The target is a dinitrogenase iron-molybdenum cofactor biosynthesis domain-containing protein from Oceanospirillales, and the binder is a small designed protein.

Target sequence: MKIAVASRDGISVAGRISKCKSWIVFQSGAAGSGLVDQQQIKLVEMIVLPREQVLQYYQDDMPHPLAECDAVIGASADENLVNMIALRGINAVLTAETDPVKAVAGYLSQ

Starting binder, the first working design: SNSYSSEYSLDYLIYQVIRKYGRRFLKDKNGDMEEVAKEAYKELKKIARQNGSKYSLEDVDYEEFRELAIKLFSMIRYNEDD

Predicted complex (target, then binder):
């Protein structure tokens, strides 16, 4: 599974994902039947979105890099935006976690 | 143990090391990212050796590590409020 986490500083989970260009991509190799451990979450890539693919500007005539992820995580998002990008295969999830890896682990444990 | 006693996977350790070294770019917009990536990789190898056979650095090529590190350092350096 691939999970993207919004982060402006590369260290903490960012809010207002409609405007965020910077995303940290993690991949989970966790066993599907067990508890998800932070140790099984791998940093695999960073995405810096070009302006036209920042979520508030995204138009649905090209594949979106974040649509390759099973979910995208942020601290806050506009509800209308979340609904719009869901139609384009972008599943946005909100978290109170400030650590990106803990946020991914929390999502995968649900 | 105390701080979870849980063993960090090599992959989680890679993120922690890259993040640790990247913090200097929050305030240093001119630092040499290539040099810092080399420093970070040396620390990763040191930590891996100190933890014995738990980690295999055969799974972490320097060029792969460097690509991840430079990208994260750039995100930290060019952190912009939207």
């Amino acid at each position: 599974m691939k999970i993207a986490v919004a982060s402006r500083d590369g260290i903490s989970v960012a809010g207002r994902i409609s405007k965020c260009k910077s995303w940290i991509v993690f991949q989970s190799g966790a066993a599907g039947s067990g508890l998800v451990d932070q140790q099984q979450i791998k940093l695999v890539e960073m995405i810096v979105l070009p302006r036209e693919q920042v979520l508030q500007y995204y138009q649905d005539d090209m594949p979106h890099p974040l649509a390759e992820c099973d979910a995208v995580i942020g601290a806050s998002a506009d509800e209308n935006l979340v609904n719009m990008i869901a139609l384009r295969g972008i599943n946005a999830v909100l978290t109170a976690e400030t650590d990106p890896v803990k946020a991914v682990a929390g999502y995968l444990s649900q | 143990s105390n701080s979870y006693s849980s063993e960090y996977s090599l992959d989680y350790l890679i993120y922690q090391v890259i993040r640790k070294y990247g913090r200097r770019f929050l305030k240093d917009k001119n630092g040499d990212m290539e040099e810092v990536a080399k420093e970070a990789y040396k620390e990763l190898k040191k930590i891996a050796r100190q933890n014995g056979s738990k980690y295999s650095l055969e799974d972490v090529d320097y060029e792969e590590f460097r690509e991840l590190a430079i990208k994260l350092f750039s995100m930290i350096r060019y952190n912009e409020d939207d």

The structures here are computed, and the effect of each sequence change was inferred from how a structure prediction model rated the interface; nothing was measured.

The first variant carried I76R. In the working design, I76 sat on the binder's third helix and rested against G10 and I11 of the target. If I76R was made, binding to the target was predicted to be poorer, so isoleucine stayed. The model could not settle on a reliable placement for R76, so its new contacts cannot be read. A likely reason is that arginine's charge suited the greasy side chain of I11 less well than isoleucine did.

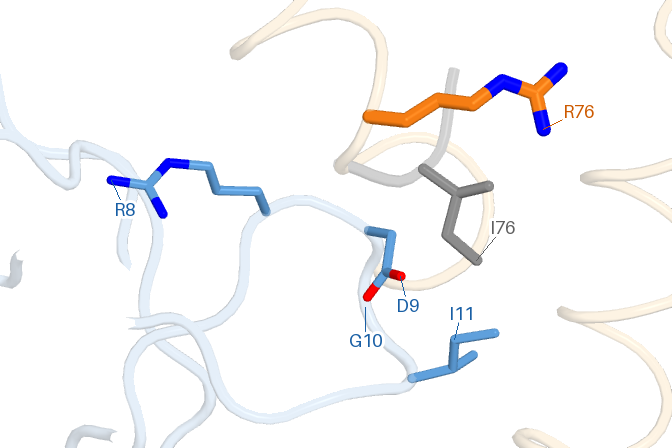
I76R, with the old side chain in gray, the new one in orange and the target's R8, D9, G10 and I11 in blue. Here and below, any dashes link polar atoms that lie close in one sampled model; some don't hold up in repeat predictions, and the text doesn't count them.

The next variant paired E7K with D11L, both in the loop before the first helix. E7 made a hydrogen bond from its own backbone to the target's Q39, and D11 lay against the target's K42. With E7K and D11L in place, binding was predicted to be far weaker than for the working design, which was kept. Neither new residue was placed with confidence. E7's bond did not come from its side chain, so the known contacts do not explain the size of the loss, nor can it be divided between the two changes.

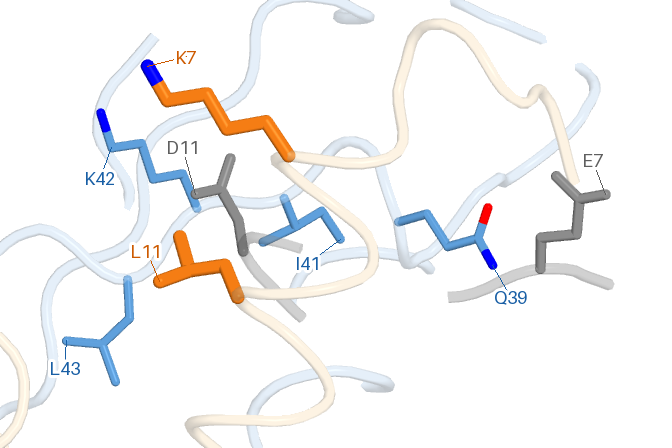
E7K and D11L near the target's Q39, I41, K42 and L43.

D11Y and Y15L came together next. D11 still lay against the target's K42, while Y15, on the first helix, covered the target's F26, L43 and V101. Think of this pair as a predicted downgrade to binding, plain rather than drastic; neither change was carried forward. The model gave no dependable position for Y11 or L15. Leucine is smaller than tyrosine and has no aromatic ring, so it probably covered that apolar patch less fully, though D11Y may have contributed too.

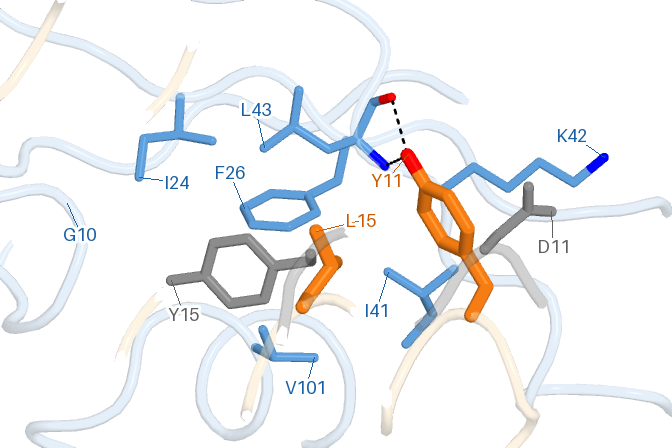
D11Y and Y15L, with the target's G10, I24, F26, I41, K42, L43 and V101.

L68F was then tried alone. L68, on the third helix, packed against the target's V44. The variant's predicted affinity for the target decreased, and leucine was retained. This time the new pose was readable: F68 lay on L43 and M46 instead of V44, and the binder's I76 also reached D9. New contacts therefore did not bring a better prediction. Phenylalanine's larger, flatter side chain may have fitted this spot less comfortably, but the contacts alone do not show it.

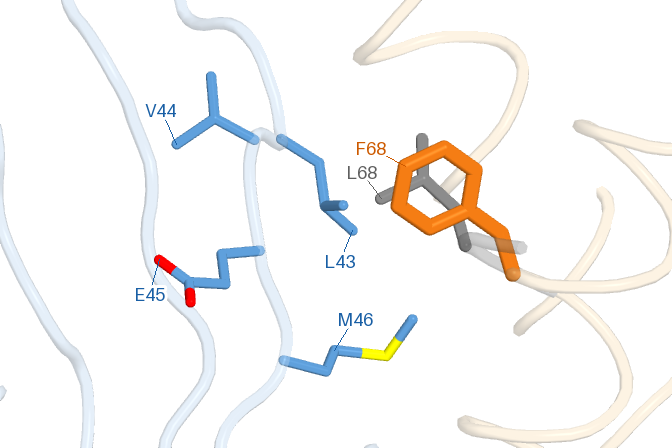
L68F beside the target's L43, V44, E45 and M46.

Another variant combined Y15W, I18Q, L68M and M75A. Y15 covered F26, L43 and V101; I18, also on the first helix, only grazed L43; L68 met V44; and M75, on the third helix, sat over S22, I24 and M46. Scoring the four together suggested much poorer binding to the target, and the working design did not change. None of the new side chains had a trustworthy position. Alanine is much smaller than methionine, so M75A probably uncovered part of the target's surface, but the other three changes cannot be cleared of blame.

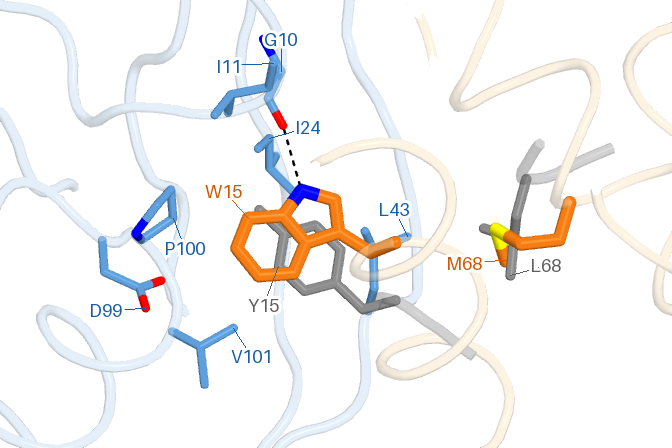
Y15W and L68M, with the target's G10, I11, I24, L43, D99, P100 and V101.

S6Y and Y8T changed the loop near the binder's start. S6 had no lasting contact with the target, and Y8 made only a slight one with Q39. Provided both changes were present, the binder's hold on the target was predicted to loosen greatly, so S6 and Y8 were restored. The model was unsure where Y6 and T8 would lie. With so little contact to lose, the drop remains unexplained.

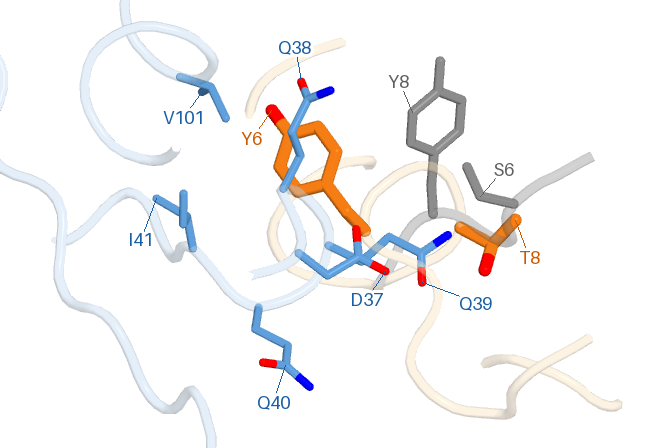
S6Y and Y8T laid onto the earlier design's pose, near the target's D37, Q38, Q39, Q40, I41 and V101.

The next variant returned to position 76 with I76N and added E80Y. I76 rested on G10 and I11, while E80, in the loop after the third helix, lightly touched the target's K21. If both changes were made, binding was predicted to be far poorer, and neither was kept. No reliable contacts emerged for N76 or Y80. Asparagine, like the arginine tried earlier, is polar where isoleucine is greasy, which may be part of the cause; E80Y also removed a negative charge near a lysine.

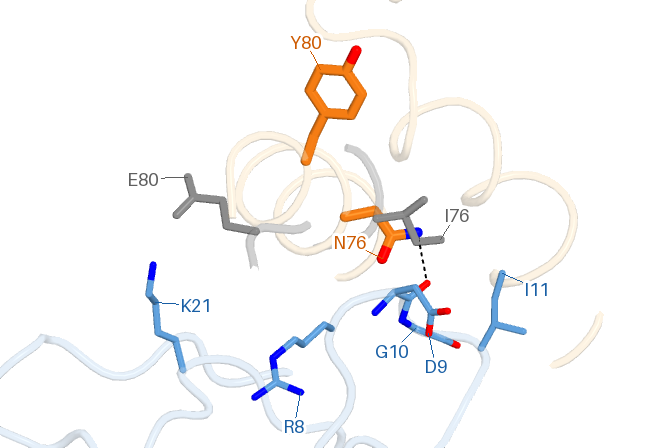
I76N and E80Y, with the target's R8, D9, G10, I11 and K21.

R23H, L26M, L68F and M75F were introduced as a set. On the first helix, R23 and L26 both packed against I11; on the third, L68 met V44, and M75 covered S22, I24 and M46. With these four in place, binding was predicted to be far weaker than for the working design, which stood. The new side chains could not be located confidently. Two bulky aromatic rings on the third helix may have crowded the interface. L68F had already fared worse alone, but the larger loss here belongs to the whole set.

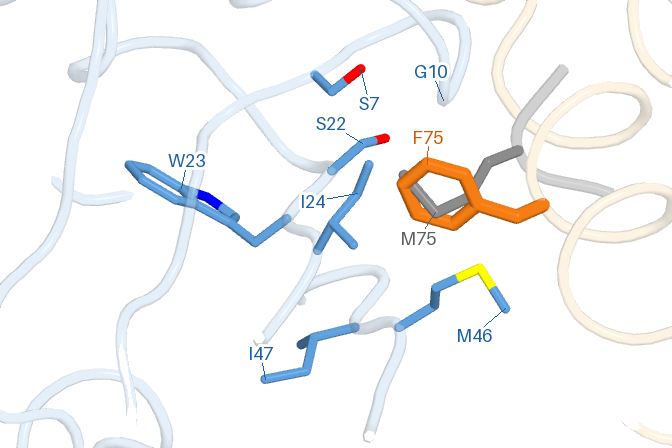
M75F beside the target's S7, G10, S22, W23, I24, M46 and I47.

The following variant held E7G, S9P, Y12L and E43D. E7 gave its backbone hydrogen bond to Q39, S9 used its side chain to bond with the backbone of Q39, and Y12 packed on V101. E43, on the second helix, had no steady contact with the target. Think of this set as a predicted upgrade to binding; all four changes were carried forward. Yet none of the new residues held a steady contact. Instead, the unchanged Y15 gained a side-chain hydrogen bond to the backbone of G10 and packed on I24. Those gains may have outweighed the lost contacts, though the share owed to each change is unknown.

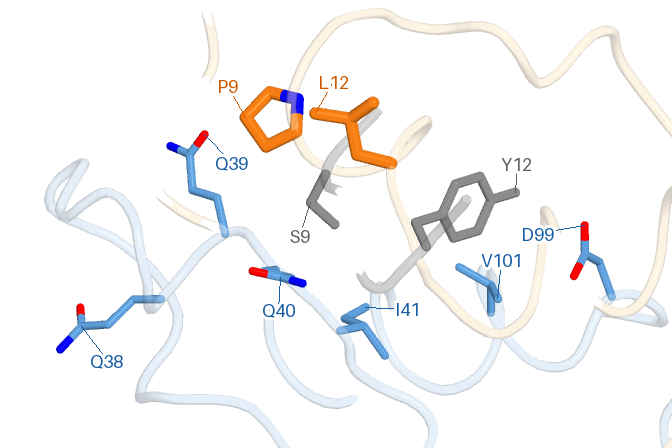
S9P and Y12L, with the target's Q38, Q39, Q40, I41, D99 and V101.

P9I then tested the new proline by itself. P9, in the loop, had no steady contact with the target. The variant's predicted affinity fell sharply, and proline stayed. No dependable pose was found for I9. Isoleucine is also apolar, so greasiness alone was evidently not what mattered here. Proline restricts the backbone in a way isoleucine does not, which may have helped hold the loop, though the contacts cannot confirm it.

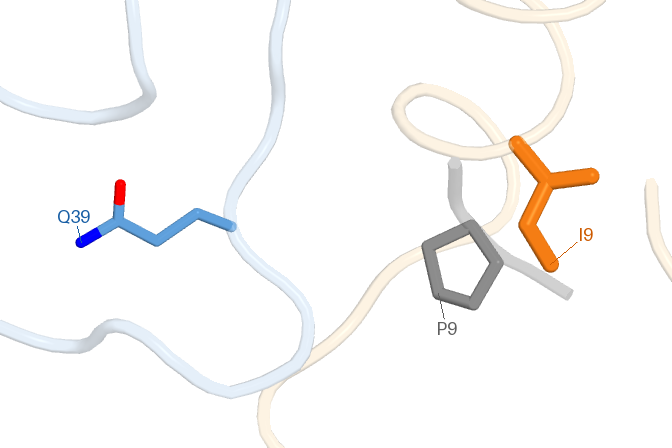
P9I near the target's Q39.

L26K and L72M came next. L26, which had touched I11 in the starting design, no longer had a steady contact, while L72, on the third helix, packed on G10 and M46. Scoring the pair suggested better binding to the target, and both changes joined the working design. K26 formed a salt bridge with the target's D9, and M72 kept both of its predecessor's contacts. The whole pose shifted: M75 gained V48, while I76 lost I11. The attraction between lysine and aspartate is a likely contributor, but L72M was not tested apart from it.

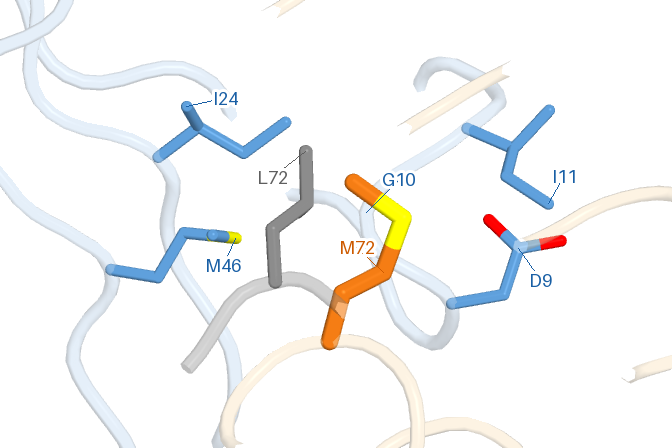
L72M beside the target's D9, G10, I11, I24 and M46.

P9E and D11N were made together in the loop. After the shift, P9 packed on Q39, and D11 still lay against the target's K42. Provided both changes were present, the binder's hold was predicted to loosen greatly, so both were dropped. E9 lost steady contact, while N11 kept K42. Elsewhere, K26 packed on D9 and M75 regained I24, but Y15 lost I24 and M75 lost D9. Losing proline at position 9 is a plausible cause, in line with P9I, although D11N cannot be separated from it.

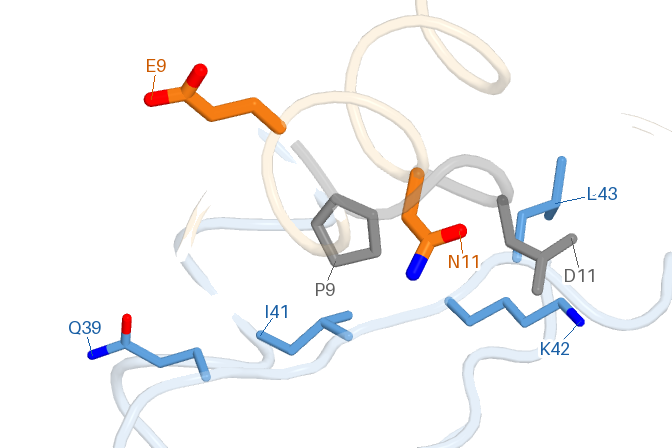
P9E and D11N, with the target's Q39, I41, K42 and L43.

A broader variant brought Y15H, M72R, M75F and I76V. Y15 bonded to the backbone of G10 and packed on I24, F26, L43 and V101. M72 covered G10 and M46; M75 covered D9, S22, M46 and V48; I76 now touched D9. If all four changes were made, binding was predicted to be far poorer, and the working design was left alone. The model offered no firm placement for the replacements. M72R put a charge where an uncharged side chain had met M46, which may have hurt, but the other changes struck contact residues too.

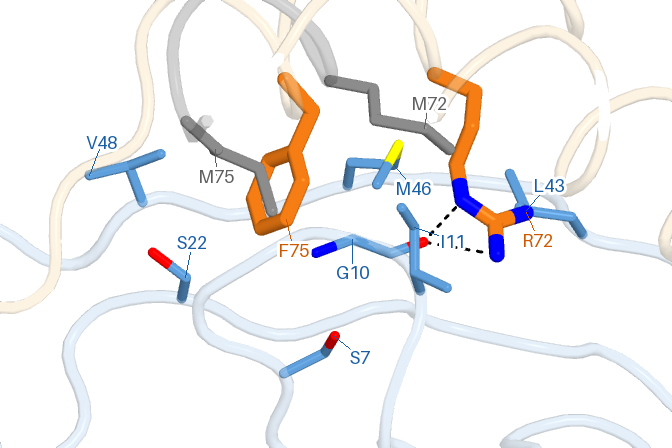
M72R and M75F, with the target's S7, G10, I11, S22, L43, M46 and V48.

D11P was tried alone. D11 packed against the target's K42, an apparently natural partner for an acid. With D11P in place, binding was predicted to be stronger than for the working design, and P11 was carried forward. The new proline still packed on K42; L68 gained E45, while Y15 lost I24. The negative charge was evidently not essential to this contact, since an uncharged side chain kept it and the prediction improved.

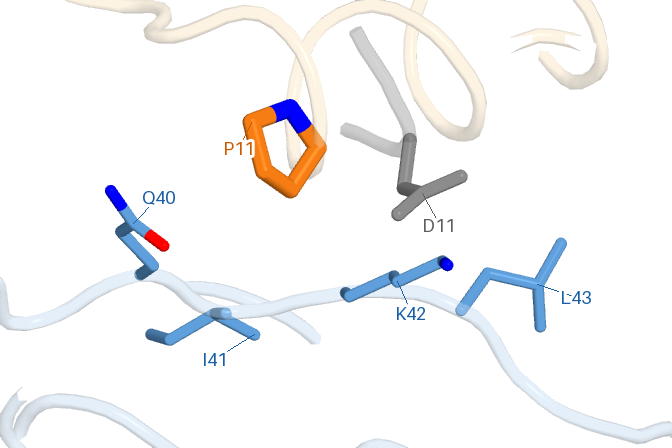
D11P near the target's Q40, I41, K42 and L43.

M72V was another single change. M72, on the third helix, packed on G10 and M46. Think of M72V as a predicted downgrade to binding, and a large one; methionine was kept. V72 had no position that could be trusted. Valine is shorter than methionine, and shorter than the leucine that began at this position, so it probably covered G10 and M46 less well.

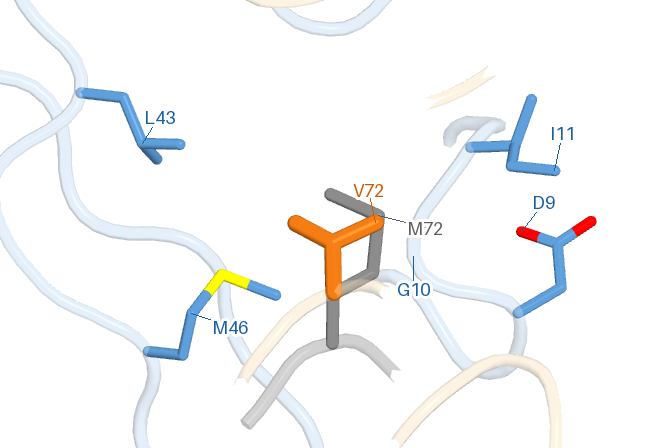
M72V beside the target's D9, G10, I11, L43 and M46.

G22E and M75K followed as a pair. G22, on the first helix, just brushed I11, while M75 covered D9, S22, M46 and V48. The variant's predicted affinity for the target decreased greatly, and both original residues stayed. The new contacts were too uncertain to interpret. Lysine's charge probably sat poorly beside M46 and V48, even with the acidic D9 nearby, but G22E may share the responsibility.

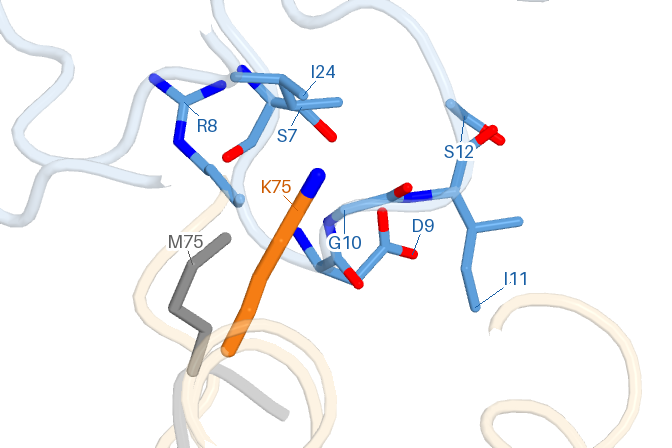
M75K laid onto the earlier design's pose, with the target's S7, R8, D9, G10, I11, S12 and I24.

L12I, K26R, L68G and M72A were combined next. L12 had come to pack on V101, K26 held its salt bridge with D9, L68 touched L43, E45 and M46, and M72 rested on G10 and M46. Scoring the set suggested much poorer binding to the target, so none of it was retained. The replacements had no confident placement. L68G and M72A stripped most of the bulk from two neighboring contact points, a likely cause, though the set does not isolate it.

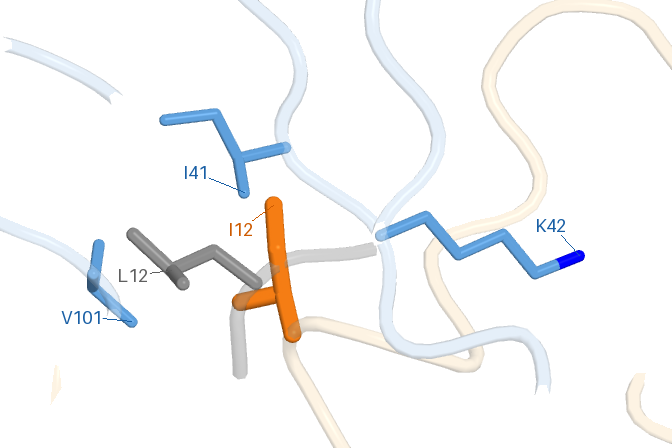
L12I laid onto the earlier design's pose, with the target's I41, K42 and V101.

L13V changed a first-helix residue that made no steady contact with the target. Provided L13V was present, the binder's hold on the target was predicted to tighten, and valine entered the working design. V13 made no steady contact either, but the pose shifted around it. P9 packed on K42, L10 formed a backbone-to-backbone hydrogen bond with L43, and L12 reached F26; P11 lost K42 and L68 lost E45. The benefit was presumably indirect, perhaps through the slightly smaller side chain, but the contacts do not show how.

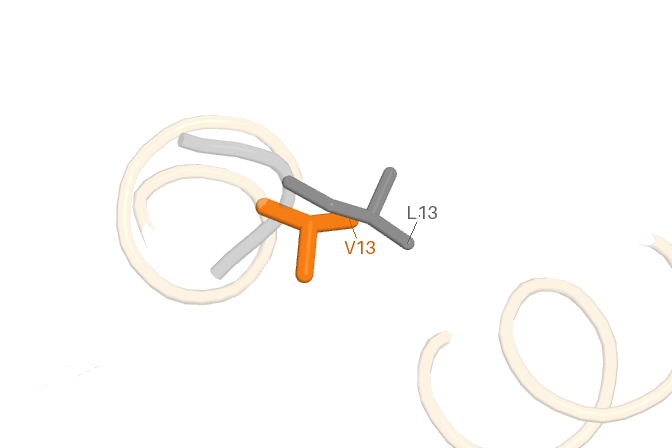
L13V, with no target residue close enough to be drawn.

That last variant was the best overall, with predicted binding far stronger than that of the starting design. It carries E7G, S9P, D11P, Y12L, L13V, L26K, E43D and L72M.

Final binder: SNSYSSGYPLPLVIYQVIRKYGRRFKKDKNGDMEEVAKEAYKDLKKIARQNGSKYSLEDVDYEEFRELAIKMFSMIRYNEDD

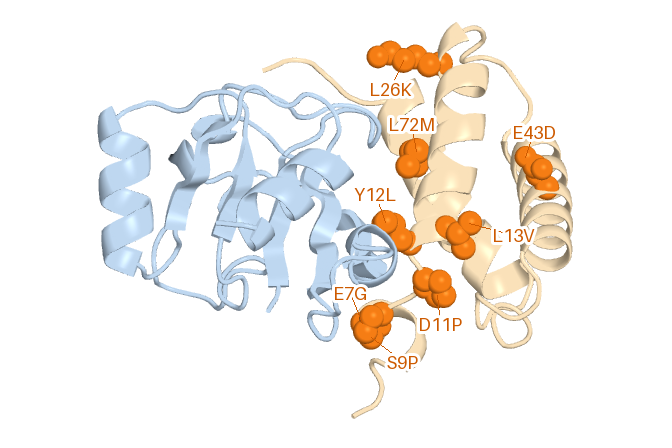
The whole final complex, with the target in pale blue, the binder in pale orange and the side chains that differ from the start as orange spheres.

What does this target want from a binder? The predictions favor an apolar center with charged and polar contacts around it. On the first helix, Y15 bonds to the backbone of G10 and covers I24, F26, L43 and V101. Leucine, tryptophan and histidine all appeared there in losing variants, but never alone, so keeping tyrosine is a sensible default rather than a proven need. L12 adds cover on F26, Q38, I41 and V101.

On the third helix, positions 68, 72, 75 and 76 favor uncharged, mostly flexible side chains of medium size. At 72, methionine served well, and valine alone was much worse. At 68, leucine outdid phenylalanine in a direct test. At 76, isoleucine outdid arginine. At 75, methionine is the safe choice, since alanine, phenylalanine and lysine failed only in combinations.

The charged contacts follow simple pairing. K26 meets D9, R19 meets D99, E80 meets K21, and D82 meets R8 and R16. Of these, K26 arrived with a predicted gain, though alongside L72M; R19 and D82 were never varied. Opposite charge is not a rule everywhere, as D11P showed beside K42.

In the loop before the first helix, the predictions favor proline at 9 and 11; replacing P9 with isoleucine was costly. Avoid charge against the apolar center, side chains too small to cover it, and added bulk at 68. Finally, check residues that touch nothing: L13V improved the prediction without making a steady contact of its own.